Changing a minibinder against TonB

The target is the energy transducer TonB from Massilia.

Target sequence: MSGSSLSPYRKLRIVATALAAAILGACAQTPRTAPADGATKAVVLFQSCAKPDWPDEDFRAGHDGTVTLNFLVGADGKATQATILKSSGYPAMDEAARDGIVKCQFKPATVDGTPVERWTQMQYVWSHG

Starting minibinder: QEEEEREEFYREMEEQLLKDHPDMSEDEAKELIKQMREVNERWSGGDALFFFRFPPPDDEEEQ

Backbone model:
């Protein structure tokens, strides 16, 4: 009965069905700040990560969600703090992703080529497919 | 075709990565996406998918 192939990758692409964002101009609209000259953001080194554990209750209940995480990445490429910026809807899944991914190594942020401590964001998707 | 949709997803991830990291070369970005893909596919076994993704740029304004 399954001949239908709802690709999980199609689900991961946001179905943005037309939010026309008409932004009414305010006099003091500031543009989004460009990165400082020579600034780069930290990025996770994916192969250094351990797989986060899906909490058993959430997995069995069929809970899916995307958690947005923020990591304070030191100049040495190690994350020292991690916070939940946007919950998946399930706190145990948020914590499992945070606690797993904080252990990854990162390429540190730089300013003019010098490594610096900076926050960087990642999302992690919990999906049953 | 599922393979086409998978390739499109990682192409979108490469585009987001380059937008967030304007100093990164295309070669560096492609290598990092390759590592992401390998990890995502290795962790996604059987009934479940575990995916890293980069946040869309527009959501950063809400902080």

All structures here are predicted, and every effect on binding is computed from those models rather than measured.

The first variant makes two changes in the binder, Arg6→Asn in helix 1 and Val39→Asn in helix 2, and predicted affinity falls sharply. In the starting design, Arg6 rests on the target's Tyr9, and Val39 on its Phe46 and Gln47. A polar amide is probably a poor partner for that phenylalanine, but the variant has no reliable docked model, so neither change can be singled out.

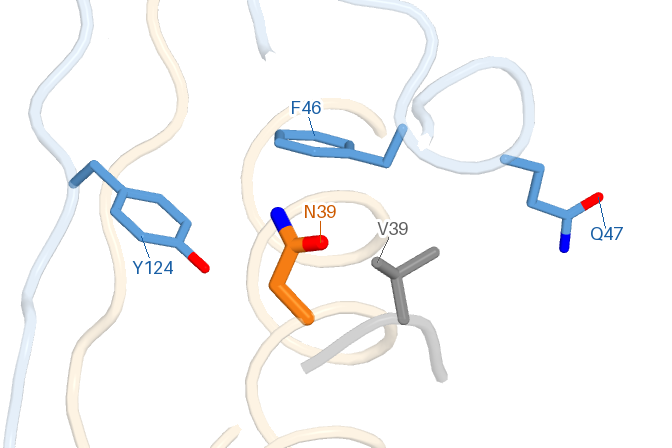
Val39→Asn laid onto the earlier pose near target Phe46, Gln47 and Tyr124, with the old side chain gray, the new one orange and target residues blue. Throughout, dashed lines are the polar contacts of just the one model drawn; only those that persist from model to model count as bonds in the text.

With Asp23→Glu and Pro55→Leu, both in binder loops, computed binding stays about level. The longer acid still meets the target's Thr40, and leucine takes over proline's contacts with target Gln121 and Gln123. The starting design stays.

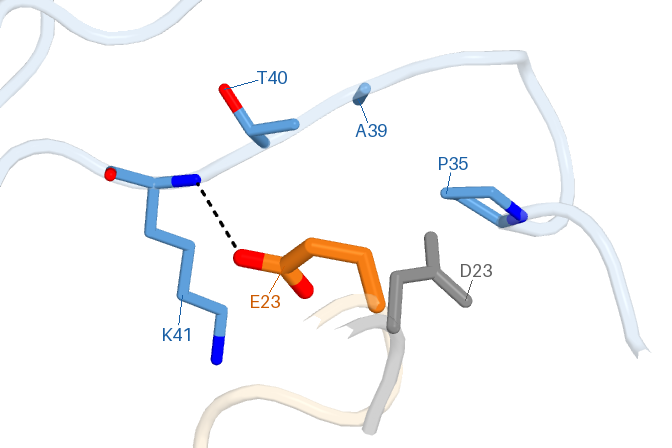
Asp23→Glu near target Ala39, Thr40 and Lys41, with the old binder laid onto the new pose.

Next come Asp20→Leu in helix 1 and Phe52→Arg in the binder's strand, and computed binding goes down. Asp20 only grazes the target's Lys41, whereas Phe52 fills a largely hydrophobic pocket of target Phe46, Cys49, Ile101, Met122 and Tyr124. Arginine gives up those contacts and the pose shifts, making the unsuitable charge at 52 the likelier cause.

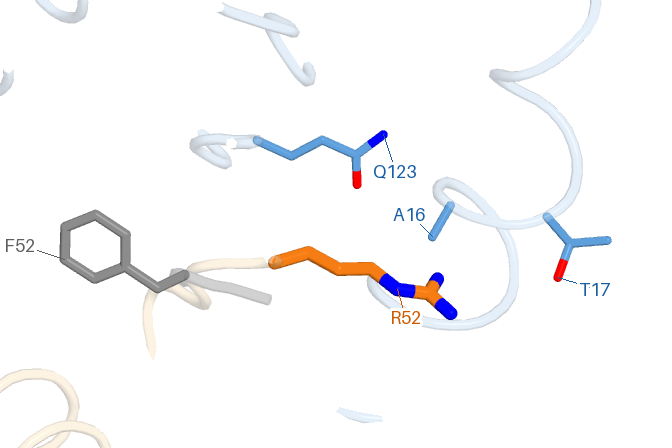
Phe52→Arg near target Ala16, Thr17 and Gln123, with the old binder laid onto the new pose.

Pairing Glu26→Arg in helix 2 with Phe50→Gln in the strand makes predicted affinity rise. Neither residue at 26 keeps a contact with TonB. Gln50 loses phenylalanine's contact with target Lys51 but still lies against Trp54, Tyr124 and Trp126, and adds hydrogen bonds to Tyr124 and the Pro52 backbone. That suggests this aromatic patch rewards a side chain that can also satisfy its polar groups. This becomes the best design so far.

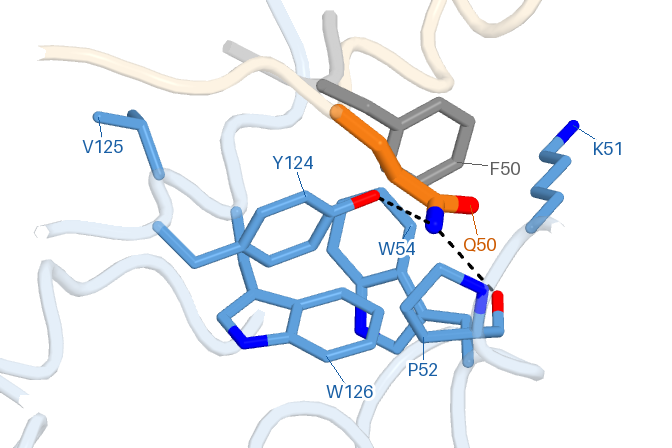
Phe50→Gln among target Pro52, Trp54, Tyr124 and Trp126.

Building on it with Phe52→Asn and the loop change Glu61→Tyr lowers computed binding. Asparagine reaches only Phe46 and Tyr124 of the target's pocket, while Tyr61 just brushes target Thr68 and Lys86. As with arginine, a polar residue seems unable to replace the ring at 52.

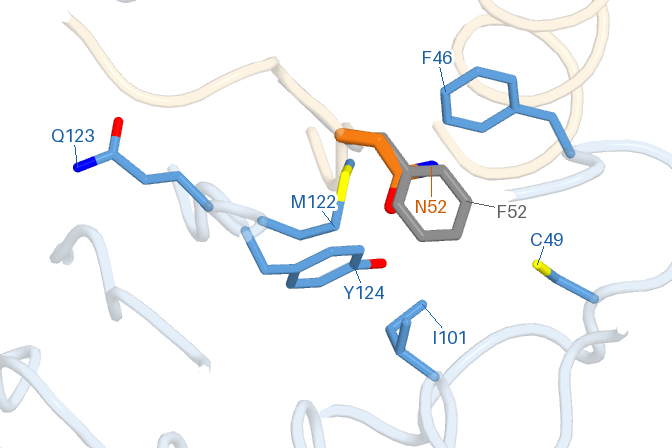
Phe52→Asn beside target Phe46, Cys49, Ile101, Met122 and Tyr124.

Met36→Trp in helix 2 and Phe54→Met just past the strand bring a steep fall in predicted affinity. Trp36 still touches the target's Phe46, but Met54 lacks phenylalanine's contacts with target Val43, Phe46 and Met122. The binder's Leu32 also comes away from Val43 and Phe46. Extra bulk at 36, the missing ring at 54, or both could be loosening this hydrophobic cluster.

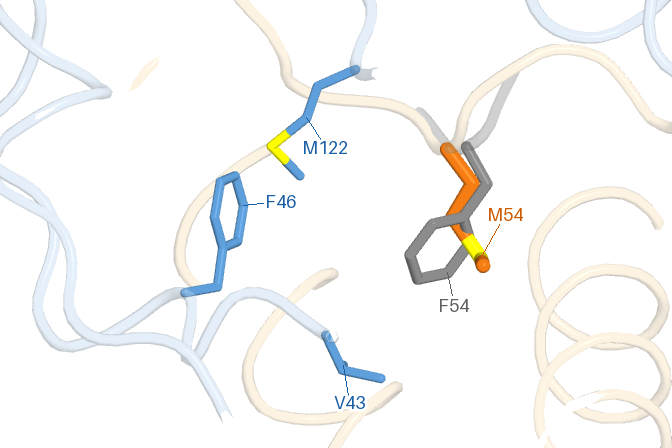
Phe54→Met beside target Val43, Phe46 and Met122.

Asp23→Glu returns alongside Leu49→Gln in the strand, and computed binding goes up. Glu23 again meets target Thr40. Gln49 keeps the backbone hydrogen bond to target Ser127 while dropping leucine's contacts with Pro8 and Gly129. Since Asp23→Glu was part of a neutral pair earlier, glutamine may matter more, though the contacts don't explain the gain. Both changes enter the best design so far.

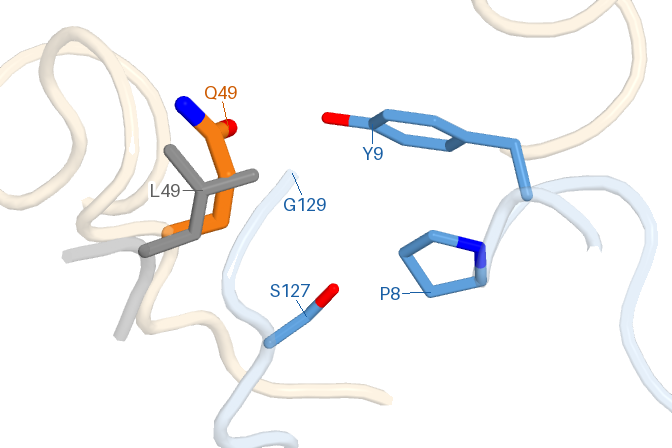
Leu49→Gln near target Pro8, Tyr9, Ser127 and Gly129.

Predicted affinity drops a long way with Met36→Leu and Phe51→Leu, and no convincing complex emerges. Before the change, Met36 touches target Phe46, while Phe51 lies over target Val125 and pairs with its backbone. Leucine can make the same backbone bonds, so side-chain shape at either site may be the issue.

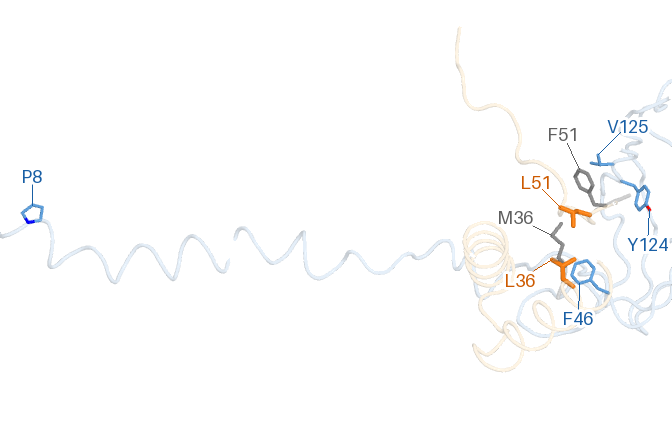
Phe51→Leu and Met36→Leu near target Phe46, Tyr124 and Val125.

The following variant carries Glu5→Gln in helix 1 and Arg42→Asn in helix 2, and computed binding goes far down, leaving the pose uncertain. Glu5 has no lasting target contact in the best design so far, and Arg42 only skims the target's Gln47. Both changes remove a charge and might disturb the binder's helices, but the contacts offer no explanation.

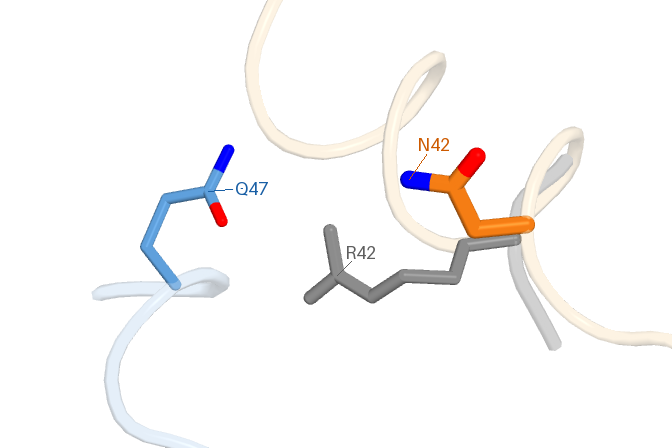
Arg42→Asn laid onto the earlier pose near target Gln47.

For Arg6→Ser with the loop change Ser25→Val, predicted affinity falls heavily, again without a dependable pose. Neither original residue steadily touches TonB in the best design so far, so any cause is probably indirect. Serine favors helices less than arginine, and Ser25 may cap the start of helix 2 in a way valine cannot.

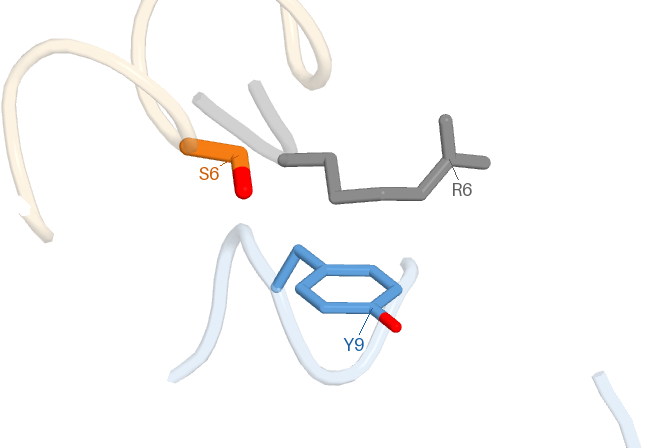
Arg6→Ser laid onto the earlier pose near target Tyr9.

Gln35→Glu in helix 2, together with Pro55→Leu, leaves computed binding essentially unchanged. Glutamate, similar in shape to glutamine, still rests on the target's Gln47. Leu55 keeps proline's contacts with target Gln121, Met122 and Gln123 and adds Thr68, with no evident benefit. Neither change is kept.

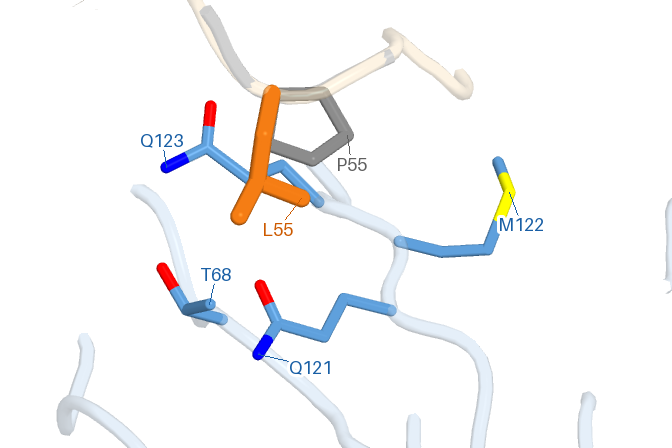
Pro55→Leu near target Thr68, Gln121, Met122 and Gln123, with the old binder laid onto the new pose.

When Met36→Leu is combined with the reversal Gln50→Phe, predicted affinity falls. Leu36 still touches target Phe46. Phe50 regains target Lys51 but cannot hydrogen bond to Tyr124 or the Pro52 backbone. This fits the earlier advantage of glutamine, although leucine may share the blame.

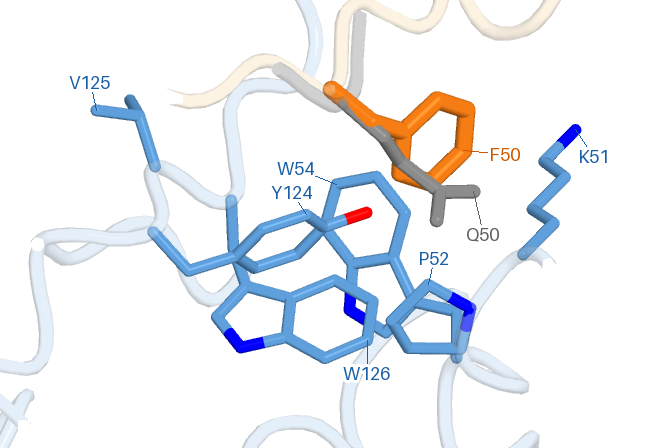
Gln50→Phe among target Lys51, Pro52, Trp54, Tyr124 and Trp126.

Gln35→Thr and Gln50→Trp send computed binding down steeply. Thr35 holds the contact with target Gln47, though its branched side chain suits a helix less well. Trp50 touches the same target residues as phenylalanine did and likewise lacks glutamine's hydrogen bonds, while the binder's Gln49 no longer lies against target Ser127. The larger ring may crowd the paired strands.

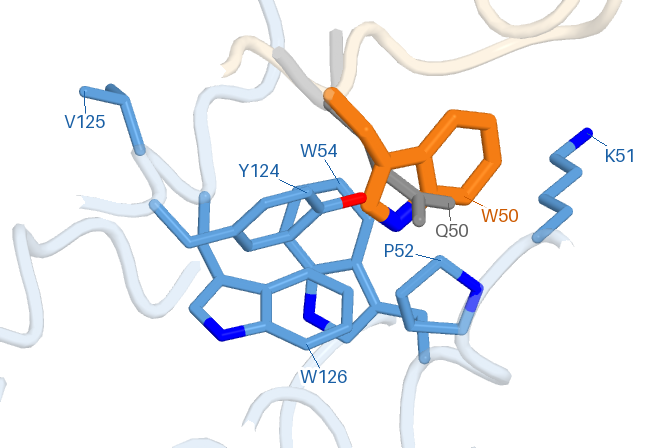
Gln50→Trp among target Lys51, Pro52, Trp54, Tyr124 and Trp126.

With Trp43→Phe in helix 2 and Ala48→Lys at the start of the strand, predicted affinity rises. Phe43 covers the same target residues as tryptophan, Cys49 through Pro52 and Tyr124, without the backbone hydrogen bond to Lys51. Lys48, like alanine, touches target Trp54 and Phe59, and its long chain may cover those rings better. The binder's Asp47 gains contact with Phe59 and a backbone bond to target Gly129, although Gln50 loses its bond to Pro52. The two changes can't be separated, and both join the best design so far.

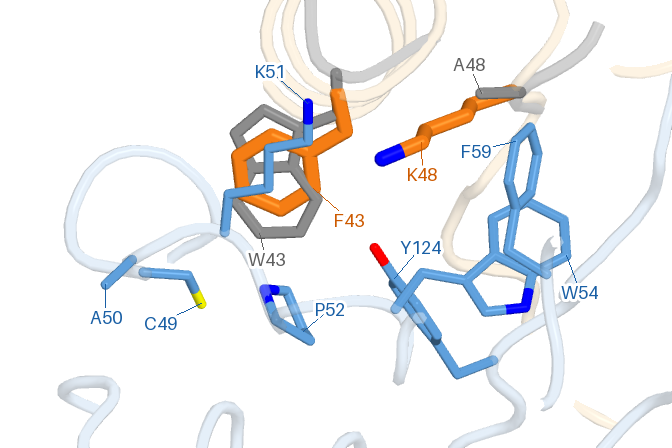
Trp43→Phe and Ala48→Lys near target Lys51, Pro52, Trp54, Phe59 and Tyr124.

Adding Asp20→Asn and Pro55→Leu takes computed binding down. Position 20 grazes target Lys41 either way, and Leu55 again adds target Thr68. Since both earlier variants with Leu55 were neutral, the lost negative charge near the lysine is a possible cause, but the contacts don't settle it.

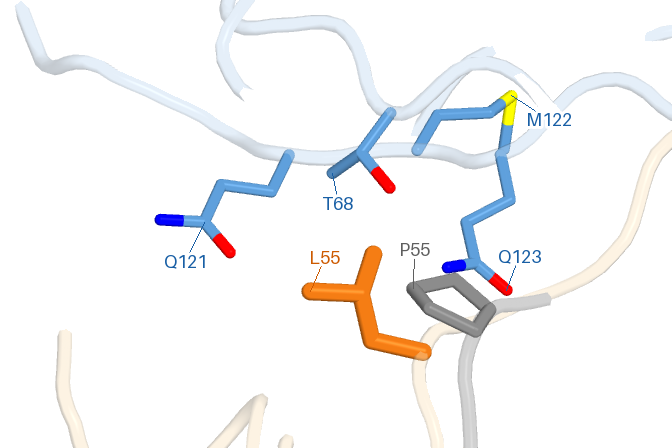
Pro55→Leu beside target Thr68, Gln121, Met122 and Gln123.

Phe43→Val with Gln49→Ile produces a large drop in predicted affinity and no trustworthy pose. Valine is probably too short to span the target surface from Cys49 to Tyr124 that both aromatic residues cover. Isoleucine also puts a hydrophobic group back beside target Ser127, so either change could contribute.

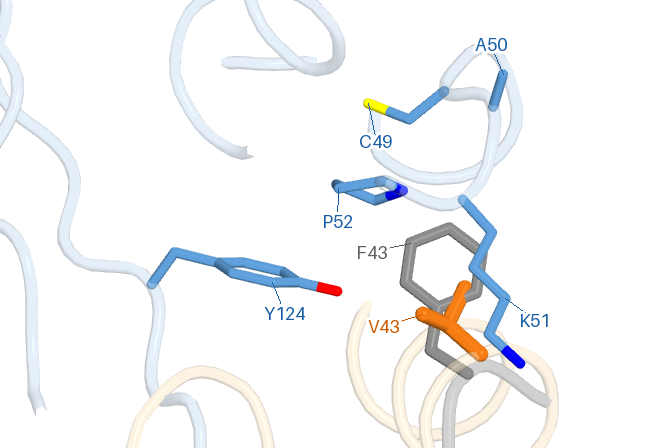
Phe43→Val laid onto the earlier pose near target Cys49, Ala50, Lys51, Pro52 and Tyr124.

The best design overall carries Asp23→Glu, Glu26→Arg, Trp43→Phe, Ala48→Lys, Leu49→Gln and Phe50→Gln. Its predicted affinity is far above that of the start, and its interface is modelled with confidence.

Final sequence: QEEEEREEFYREMEEQLLKDHPEMSRDEAKELIKQMREVNERFSGGDKQQFFRFPPPDDEEEQ

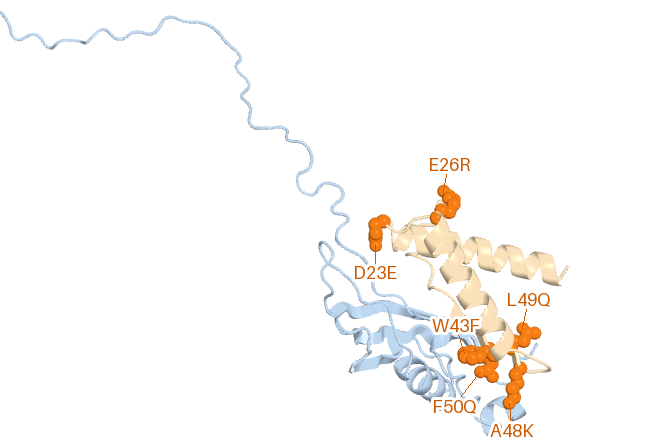
The final complex, with the target pale blue, the binder pale orange and side chains that differ from the start as orange spheres.

The predictions favor a binder whose strand pairs, through positions 49, 51 and 53, with the backbone of TonB's Ser127, Val125 and Gln123. They favor phenylalanine at binder position 52 for the hydrophobic pocket, at 54 against target Phe46 and Met122, at 51 over target Val125, and at 43 against target Pro52 and Tyr124. The binder's Leu32, Met36 and Val39 complete the nonpolar cover around target Phe46.

Toward the other end of the strand, the models prefer long polar side chains: glutamine at 50 to hydrogen bond with target Tyr124, glutamine at 49, and lysine at 48 along target Trp54 and Phe59. Since every change was tested in a pair, these preferences are inferences. The predictions argue against polar residues at 52, aromatic rings at 50, a small side chain at 43 and replacing Met36, and for caution even at helix and loop positions that hardly touch the target.